Client: What surface does this antibody Fv cover on its target, a DUF4373 domain-containing protein from Pseudomonadota?

The target sequence: MDEYNKNRKDIHILNGKLFYNIEIFGDYLAQREKYKSHKGLDAVHFYLVCKYGWLPSVARSLSFDDLNFLLAEEMHGWTLPPEAR

The starting design: VH: DVQLQESGPSLVKPSQTLSLTCSVTGDSSPSSESSWIRKFPGNRLEYMGYVAFRDKTGYNPSLKSRISITRDTSKNQYYLDLNSVTTEDTATYYCANNGEIYWGQGTLVTVSA VL: DIVLTQSPATLSVTPGNSVSLSCRASQSVEQFLHWYQQKSHESPRLLIKYASRRASGIPSRFRGRGRGTRFRLSINSVETEDFGMYFCQQVDEDPMTFGGGTKLEIK

Computed backbone of the complex, before any changes:
């Protein structure tokens, strides 16, 4: 595999792992906040709506860079639970 | 806790620009939505608009040609400019933080010749 | 714009009794509805956020319920400090809108 294709493959793998971590963190938020109808990314969006007072459409339009920026402090030290590994 | 205080003129002449400042004290996030709301005589509330994450704004369509909401995070302030006012813009103006949902005490602005 | 219709316009109650205030939306706003109290010469005070979540410091006699287009604010055992105006606000889509209010007054 040439270096160009290896590098872009590695970027896609990293991005997939980051997205998966955010979705599992959303499940954690749903349990912590006792959401009955929100899980995964939907729970992340609802959490941010409540925290910052945004319209739901604002939360749903966030990029992964925006999500990582907004969640960095809360996810510091958090790790995937055993069932998600 | 977050506290908000509106300041600006209490009397504005028709066709002028109404300019108000909201001063914020306490621990507010620049990601929180900051907004302006007004209450007309007769108890009708109108949401005017907001400035939020990365300075994104949204304005009530009834006002969008006349309204500007901006902020200066270094001063912990945000601003309302409403152009070309008429007597129908007479109202009590509130600033609010939508995250922790604090409202200022409000300031009455009368538009009169 | 989403129209919020509050009823009744005025509600007279003797302290100690319970009341229920109605807010109806012209289209679904899911749970994205807030309730405020406003007394004379004061700014609005948040009571209930997102249909059913009491704001910090709000007594448990205030309860919100509903989803979609029909919402209610209940006040159990009304106290003298509860009299004033009550407004609902939808926070689902731009522009955010308010109801016309319900005046709660002493009977």
């Amino acid at each position: 595999m040439d270096e160009y294709n290896k590098n872009r493959k590695d970027i896609h793998i990293l991005n997939g792992k980051l997205f998966y971590n955010i979705e599992i963190f959303g499940d954690y938020l749903a349990q912590r906040e006792k959401y009955k109808s929100h899980k995964g990314l939907d729970a992340v969006h609802f959490y941010l709506v409540c925290k910052y007072g945004w319209l739901p459409s604002v939360a749903r339009s966030l990029s992964f860079d925006d999500l990582n920026f907004l969640l960095a402090e809360e996810m510091h030290g958090w790790t995937l639970p055993p069932e998600a590994r | 806790d977050v506290q908000l205080q509106e300041s600006g003129p209490s009397l504005v002449k028709p066709s002028q620009t109404l300019s108000l400042t909201c001063s914020v004290t306490g621990d507010s996030s620049p990601s929180s939505e900051s907004s302006w709301i007004r209450k007309f005589p007769g108890n009708r509330l109108e949401y005017m608009g907001y400035v939020a994450f990365r300075d994104k704004t949204g304005y009530n369509p009834s006002l969008k040609s006349r309204i500007s909401i901006t902020r200066d995070t270094s001063k912990n302030q945000y601003y309302l400019d409403l152009n070309s006012v008429t007597t129908e813009d007479t109202a009590t103006y509130y600033c609010a933080n939508n995250g922790e949902i604090y409202w200022g005490q409000g300031t009455l602005v009368t538009v009169s010749a | 714009d989403i129209v919020l219709t509050q009823s009744p316009a005025t509600l007279s109650v003797t302290p100690g009794n319970s009341v229920s205030l109605s807010c109806r939306a012209s289209q679904s706003v899911e749970q994205f509805l807030h309730w405020y109290q406003q007394k004379s010469h004061e700014s609005p005070r948040l009571l209930i956020k997102y249909a059913s979540r009491r704001a910090s410091g709000i007594p448990s006699r205030f309860r919100g319920r509903g989803r979609g287009t029909r919402f209610r604010l209940s006040i159990n055992s009304v106290e003298t400090e509860d009299f004033g105006m009550y407004f609902c606000q939808q926070v689902d889509e731009d522009p955010m809108t308010f109801g016309g209010g319900t005046k709660l007054e002493i009977k």

Consultant: It covers a loop running from G53 to L55 and the helices around it. Every structure and outcome here is a computational prediction, not an assay result. H: and L: mark the binder's heavy and light chains, while residues without a prefix are the target's. Numbering is sequential along each chain.

Client: The first candidate is H:S31L/H:S32D/L:R53L. In CDR-H1, H:S31 lies against Y52 with a backbone hydrogen bond to W54, and H:S32 grazes K51 and Y52. L:R53 grazes Y35. Is predicted binding better afterward?

Consultant: No, it is predicted to be worse. H:L31 keeps the serine's contacts, but the pose shifts, breaking the backbone hydrogen bonds from H:E33 to Y52 and from L:Y50 to V49. Those losses probably matter, though I can't yet say which substitution causes them.

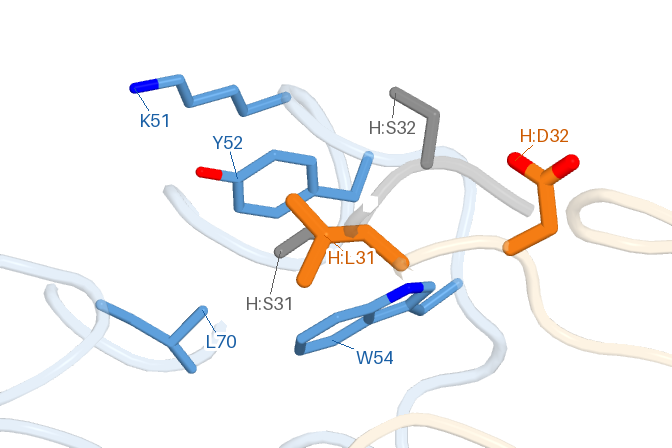
H:S31L/H:S32D near K51, Y52, W54 and L70, with old side chains gray, new ones orange and target residues blue. Throughout, dashed lines are the polar contacts of just the one model drawn; the description keeps to bonds found in a majority of the models.

Client: L:E93, in CDR-L3, only brushes L55. Where does L:E93D land relative to the working design, still our starting sequence?

Consultant: On par, by prediction. Aspartate keeps the charge and the faint contact, so the extra length of glutamate seems unimportant.

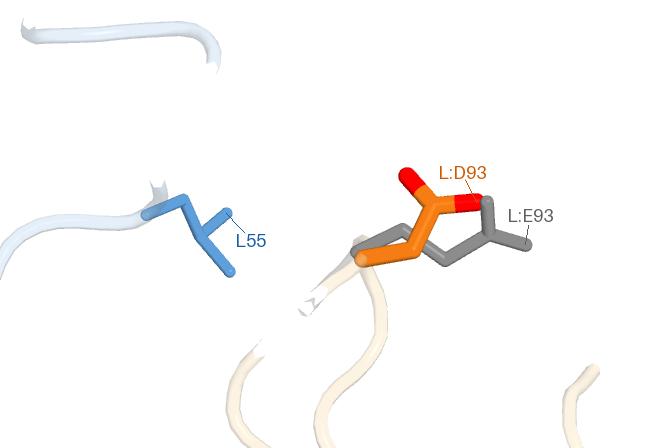
L:E93D beside L55.

Client: Its neighbors L:V91 and L:D92 skim L55 and P56. Is L:V91A/L:D92G predicted to bind weaker or stronger?

Consultant: Probably neither; roughly equal. The smaller residues still skim that pair, and L:E30 gains a salt bridge to R60. The original side chains apparently contribute little.

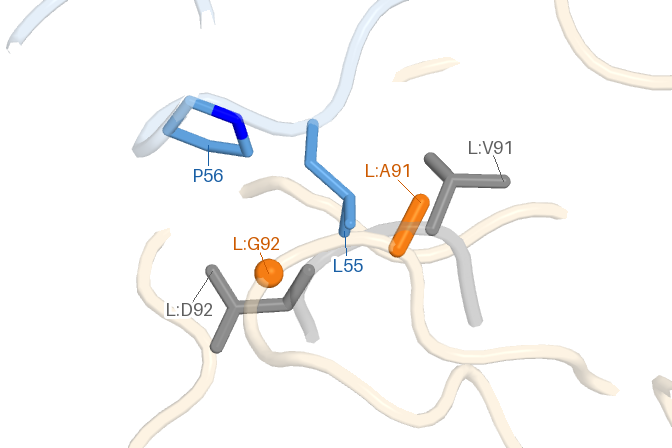
L:V91A/L:D92G beside L55 and P56.

Client: L:F32 rests on F46 and P56. L:Y50 covers V49 and C50 and hydrogen-bonds to the V49 backbone, while L:E93 brushes L55. Would L:F32V/L:Y50F/L:E93F make the binder better?

Consultant: Probably not; it looks far worse, and no reliable pose emerges. Valine offers less hydrophobic surface, and phenylalanine lacks tyrosine's hydrogen-bonding hydroxyl. Either could hurt, as could the new ring at L:93.

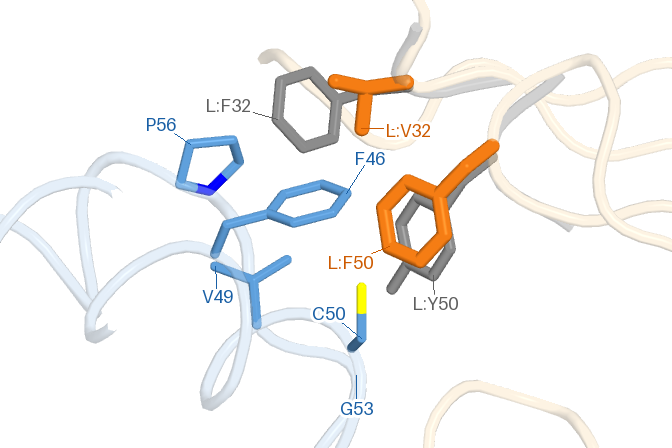
L:Y50F/L:F32V laid onto the earlier design's pose, near F46, V49, C50, G53 and P56.

Client: Take H:S32D alone, replacing the serine that grazes K51 and Y52. Is modelled binding better?

Consultant: No, the prediction is worse. The aspartate finds no lasting partner, the pose shifts, and H:S31 and H:E33 lose their hold on Y52. A charge here probably disturbs how CDR-H1 sits, which could account for the first candidate too.

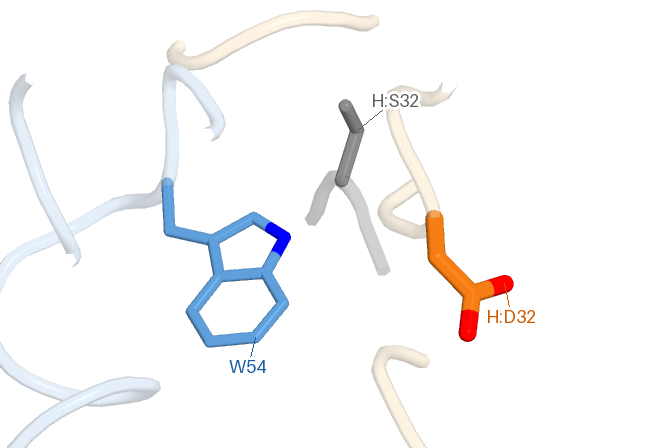
H:S32D near W54, with the old binder laid onto the new pose.

Client: H:R54, in CDR-H2, forms a salt bridge with D66, whereas H:S32 and L:E93 have only glancing contacts. Where does H:S32L/H:R54D/L:E93V land?

Consultant: Far below the working design, with no dependable pose predicted. An aspartate facing D66 would turn attraction into repulsion. That is a plausible cause, but the other substitutions may share the blame.

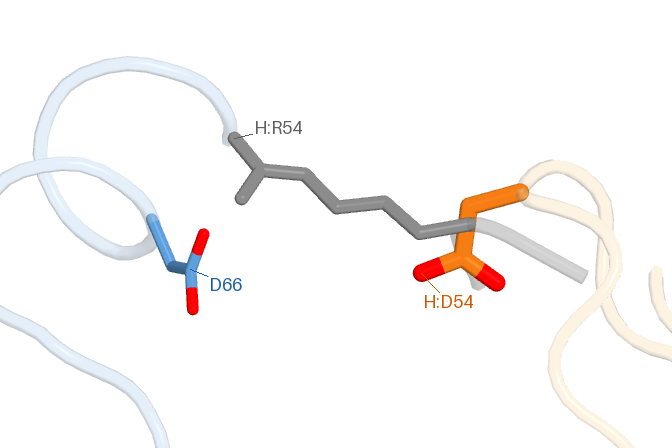
H:R54D laid onto the earlier design's pose, near D66.

Client: H:E33 lies against G53, and its backbone hydrogen-bonds to that of Y52. Would H:E33L be expected to bind weaker or stronger?

Consultant: Stronger, by prediction, so it becomes the working design. Leucine keeps both interactions and adds packing against W54, although H:N98 eases off G53. The backbone bond needs no particular side chain, and a hydrocarbon probably suits this spot beside tryptophan better than a carboxylate, which is costly to bury.

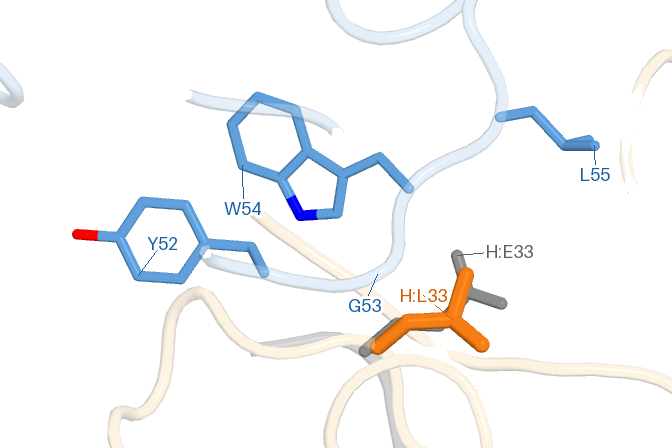
H:E33L among Y52, G53, W54 and L55.

Client: H:S29 sits against Y52, H:A52 grazes W54, and H:N98 skims K51, Y52 and G53. Would H:S29F/H:A52F/H:N98Y improve the binder?

Consultant: Probably not; it looks worse. H:F52 reaches W54 and V58, but its neighbor H:F53 comes off W54 and L62. H:F29 loses Y52, and H:Y98 makes only faint contact. The added rings seem to displace existing packing.

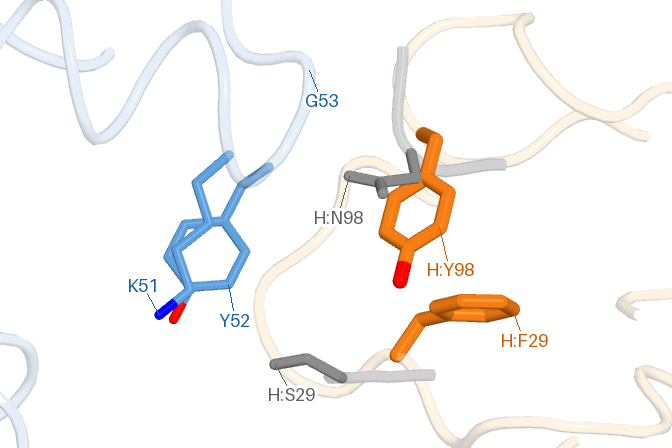
H:N98Y/H:S29F near K51, Y52 and G53.

Client: H:S32 brushes Y52, H:L33 sits on G53 and W54 with its backbone bonded to Y52, and H:K56 leans on V58. Is computed binding better after H:S32T/H:L33R/H:K56W?

Consultant: No, it is predicted to be far worse. H:T32 and H:W56 keep their predecessors' contacts. H:R33 hydrogen-bonds to the G53 backbone but gives up W54 and the bond to Y52, and H:S29 also leaves Y52. That fits a nonpolar preference at H:33, although arginine isn't tested alone.

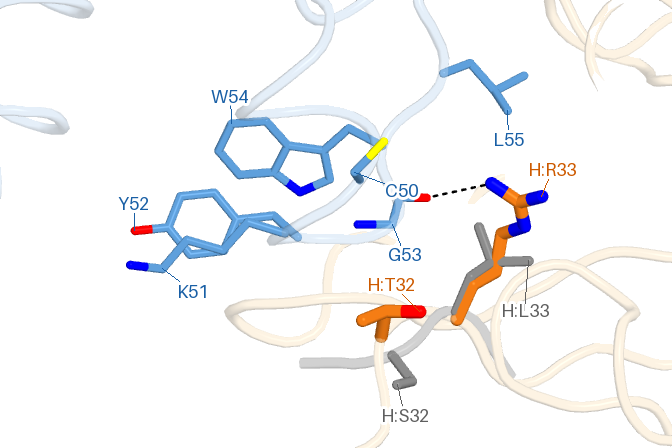
H:L33R/H:S32T along C50 through L55, with the old binder laid onto the new pose.

Client: H:N98, in CDR-H3, skims K51, Y52 and G53, and L:D92 skims L55 and P56. Where does H:N98T/L:D92V land?

Consultant: On par in the predictions, so neither is kept. Threonine settles against Y52, valine stays peripheral, and the salt bridge from L:E30 to R60 appears. Added contacts evidently need not bring a net gain.

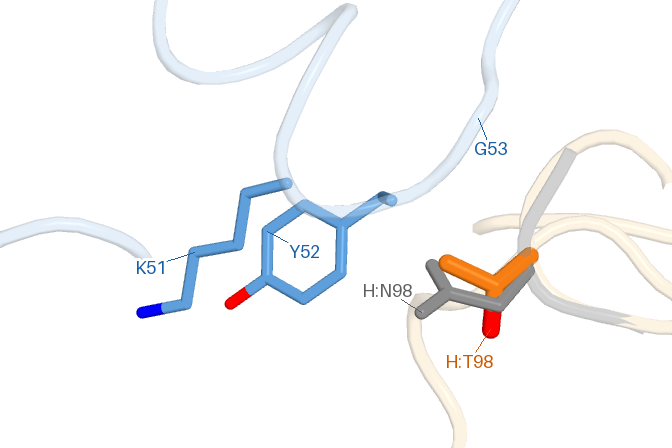
H:N98T near K51, Y52 and G53.

Client: H:S29 rests on Y52, H:G99 grazes Y52 and G53, and L:R53 lightly meets Y35, F46 and C50. Is H:S29A/H:G99Y/L:R53H predicted to bind weaker or stronger?

Consultant: The prediction is much weaker, and no trustworthy pose remains. Tyrosine in place of glycine could crowd the target loop or distort CDR-H3, but without a structure that is conjecture.

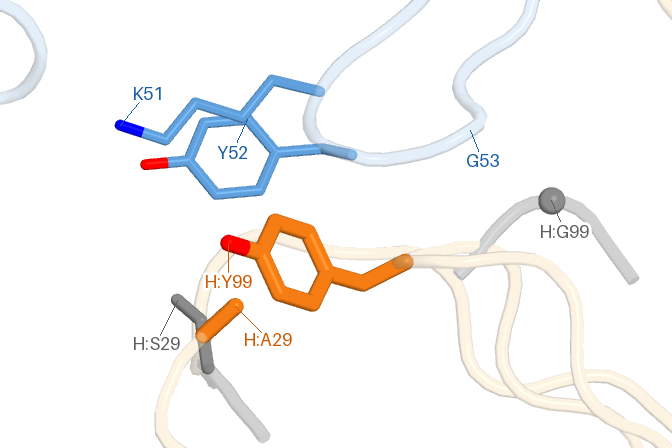
H:G99Y/H:S29A laid onto the earlier design's pose, near K51, Y52 and G53.

Client: H:S32 brushes Y52, while L:Y50 covers F46, V49 and C50 and bonds to the V49 backbone. Would H:S32A/L:Y50A make the binder better?

Consultant: Probably not; it looks worse. H:A32 still brushes Y52, but L:A50 retains only F46. L:F32 now reaches V49 and L:R53 bonds to the backbone of the target's E33, apparently without making up for the missing ring and hydroxyl.

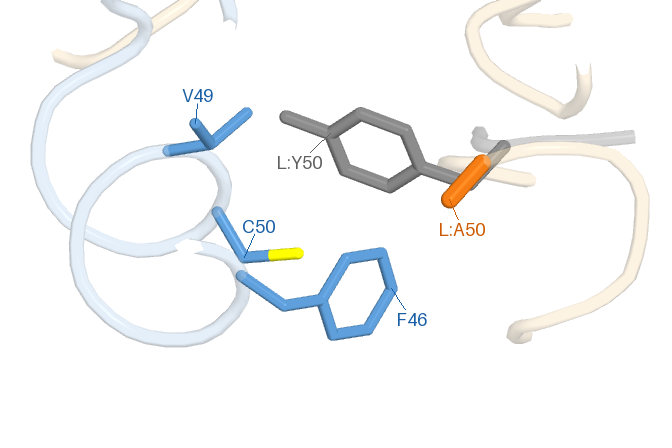
L:Y50A beside F46, V49 and C50.

Client: L:V91 hardly meets L55 and P56. Is predicted binding better after L:V91W?

Consultant: No, the model has it worse. Tryptophan lies against G53, W54 and L55 and hydrogen-bonds to the loop's backbone, while L:D94 loses L55. The richer contacts don't explain the drop; perhaps the ring fits only with strain.

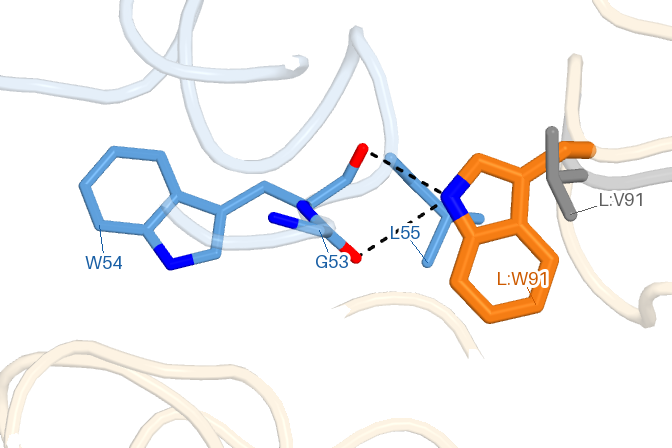
L:V91W against G53, W54 and L55.

Client: H:S31 lies against Y52 with a backbone bond to W54, and L:D92 skims L55 and P56. Where does H:S31L/L:D92Y land?

Consultant: Above the working design in the predictions, so both carry forward. H:L31 keeps the same contacts, and L:Y92 packs against P56. L:E30 pairs with R60 and L:F32 reaches V49, though H:F53 loses L62 and D66. Aromatic rings stack well on proline, which could explain why tyrosine seems to help where glycine and valine show no gain, but it isn't tested alone.

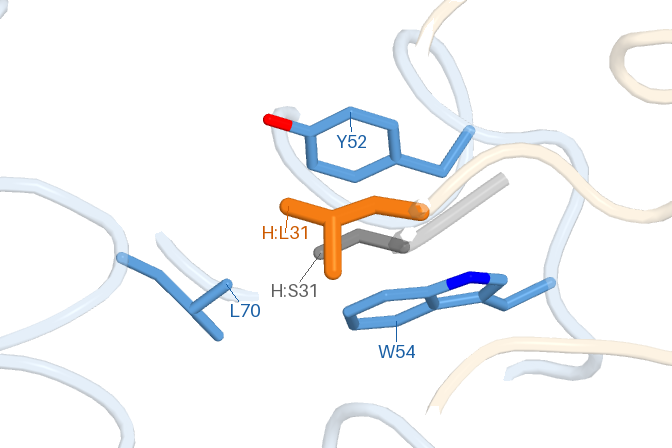
H:S31L near Y52, W54 and L70.

Client: H:S29 rests on Y52, L:Q31 hydrogen-bonds to the target's H38 and lies against F46, and L:M96 contacts L55. Would H:S29L/L:Q31I/L:M96F be expected to bind weaker or stronger?

Consultant: Much weaker, as modelled. H:L29 loses Y52, and L:I31 keeps F46 but cannot hydrogen-bond to the histidine. L:F96 still meets L55. Both small size at H:29 and polarity at L:31 may matter.

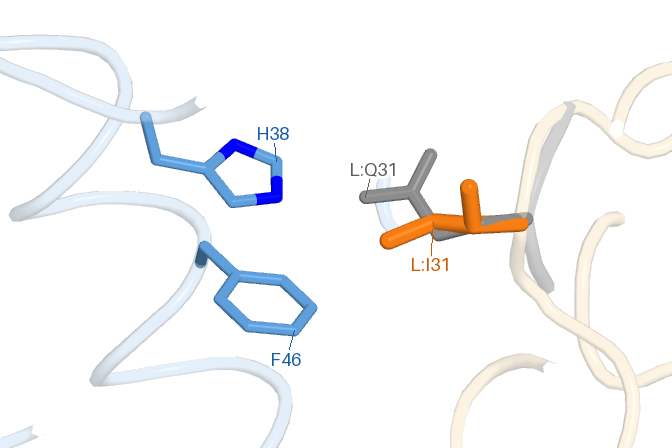
L:Q31I beside the target's H38 and F46.

Client: L:Y50 covers F46, V49 and C50 with its bond to V49, L:V91 skims L55 and P56, and L:D94 lies against L55. Would L:Y50K/L:V91A/L:D94Y improve the binder?

Consultant: Probably not; it looks far worse. L:K50 retains only C50. L:A91 and L:Y94 keep the old contacts, but L:Y92 comes off P56 and L:R53 off Y35. Since L:V91A appears tolerated earlier, I mainly suspect the lysine, a flexible charged group on a hydrophobic patch.

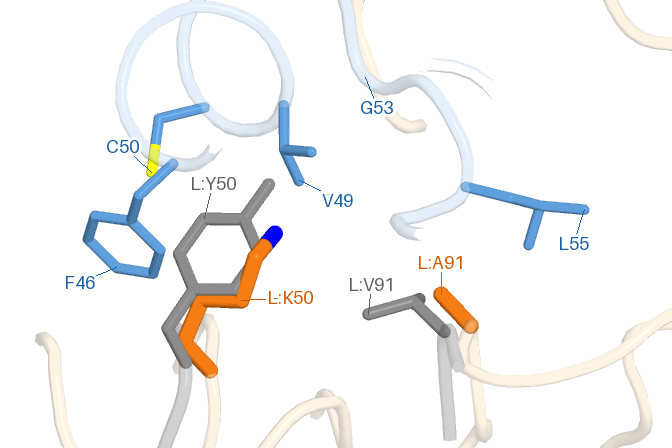
L:Y50K/L:V91A near F46, V49, C50, G53 and L55.

Client: H:L31 sits on Y52 and keeps its backbone bond to W54. Is modelled binding better after H:L31N?

Consultant: Not better; it is predicted to be unchanged, so leucine stays. Asparagine preserves those contacts and adds a hydrogen bond to Y52, while H:F53 gains L70 and L:R53 loses Y35. The new bond may only repay the cost of taking an amide out of water.

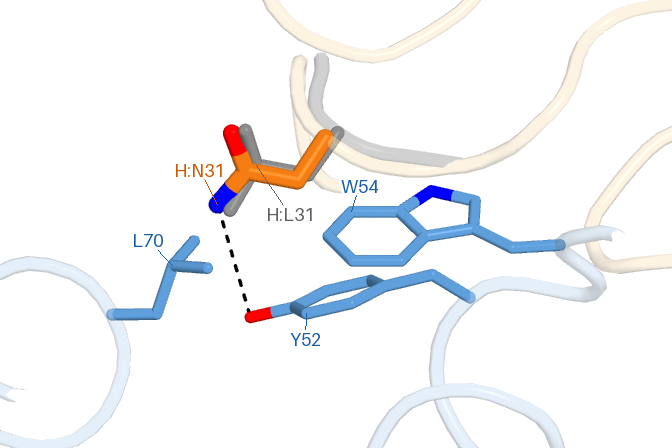
H:L31N near Y52, W54 and L70.

Client: H:L31 holds Y52 and W54 as before, H:N98 skims C50 through G53, and L:M96 contacts L55. Where does H:L31N/H:N98T/L:M96Q land?

Consultant: Above the working design, by prediction, and all three are kept. H:N31 hydrogen-bonds to Y52, H:T98 packs against that same tyrosine, L:Q96 stays on L55, and H:F53 gains L70. The heavy-chain substitutions each appear in an earlier neutral candidate, so the gain may come from the glutamine or from the combination. The contacts don't settle it.

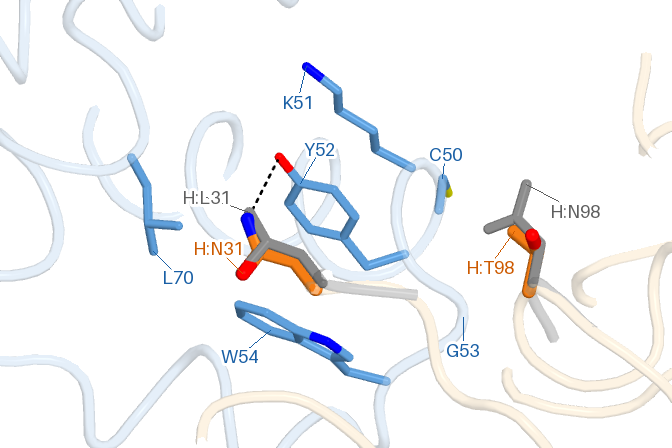
H:L31N/H:N98T near C50 through W54, and L70.

Client: Which design is best overall?

Consultant: That last one, which carries H:S31N/H:E33L/H:N98T/L:D92Y/L:M96Q relative to the start. It is predicted to bind far better, and its interface is modelled with confidence.

The final design: VH: DVQLQESGPSLVKPSQTLSLTCSVTGDSSPNSLSSWIRKFPGNRLEYMGYVAFRDKTGYNPSLKSRISITRDTSKNQYYLDLNSVTTEDTATYYCANTGEIYWGQGTLVTVSA VL: DIVLTQSPATLSVTPGNSVSLSCRASQSVEQFLHWYQQKSHESPRLLIKYASRRASGIPSRFRGRGRGTRFRLSINSVETEDFGMYFCQQVYEDPQTFGGGTKLEIK

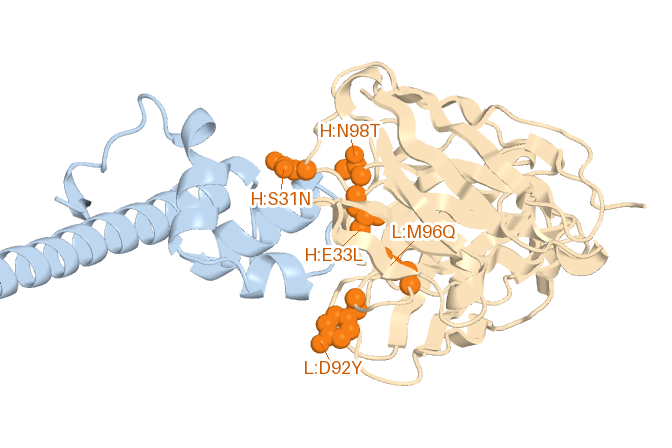
The whole final complex, with the target pale blue, the binder pale orange and side chains that differ from the start as orange spheres.

Client: So what does this target want from a binder?

Consultant: The predictions favor a close fit along Y52, G53 and W54, with backbone hydrogen bonds from H:31 and H:33. Leucine at H:33 has the clearest support as a single substitution. Around Y52 they favor modest side chains: serine at H:29 and H:32, asparagine or leucine at H:31, and threonine at H:98 in the final combination.

The hydrophobic surfaces appear to suit aromatics: H:F53 on W54 and L70, L:F32 and L:Y50 on F46 and V49, and L:Y92 on P56. Polar partners complete the interface, with H:R54 facing D66, L:E30 facing R60 and L:Q31 facing H38, while L:Q96 rests on L55.

The predictions argue against aspartate at H:32 and tryptophan at L:91. Less directly, because other substitutions come along, they disfavor charge at H:33, reversing the charge of H:R54, replacing L:Y50 or L:Q31, and adding bulk at H:29 or H:99.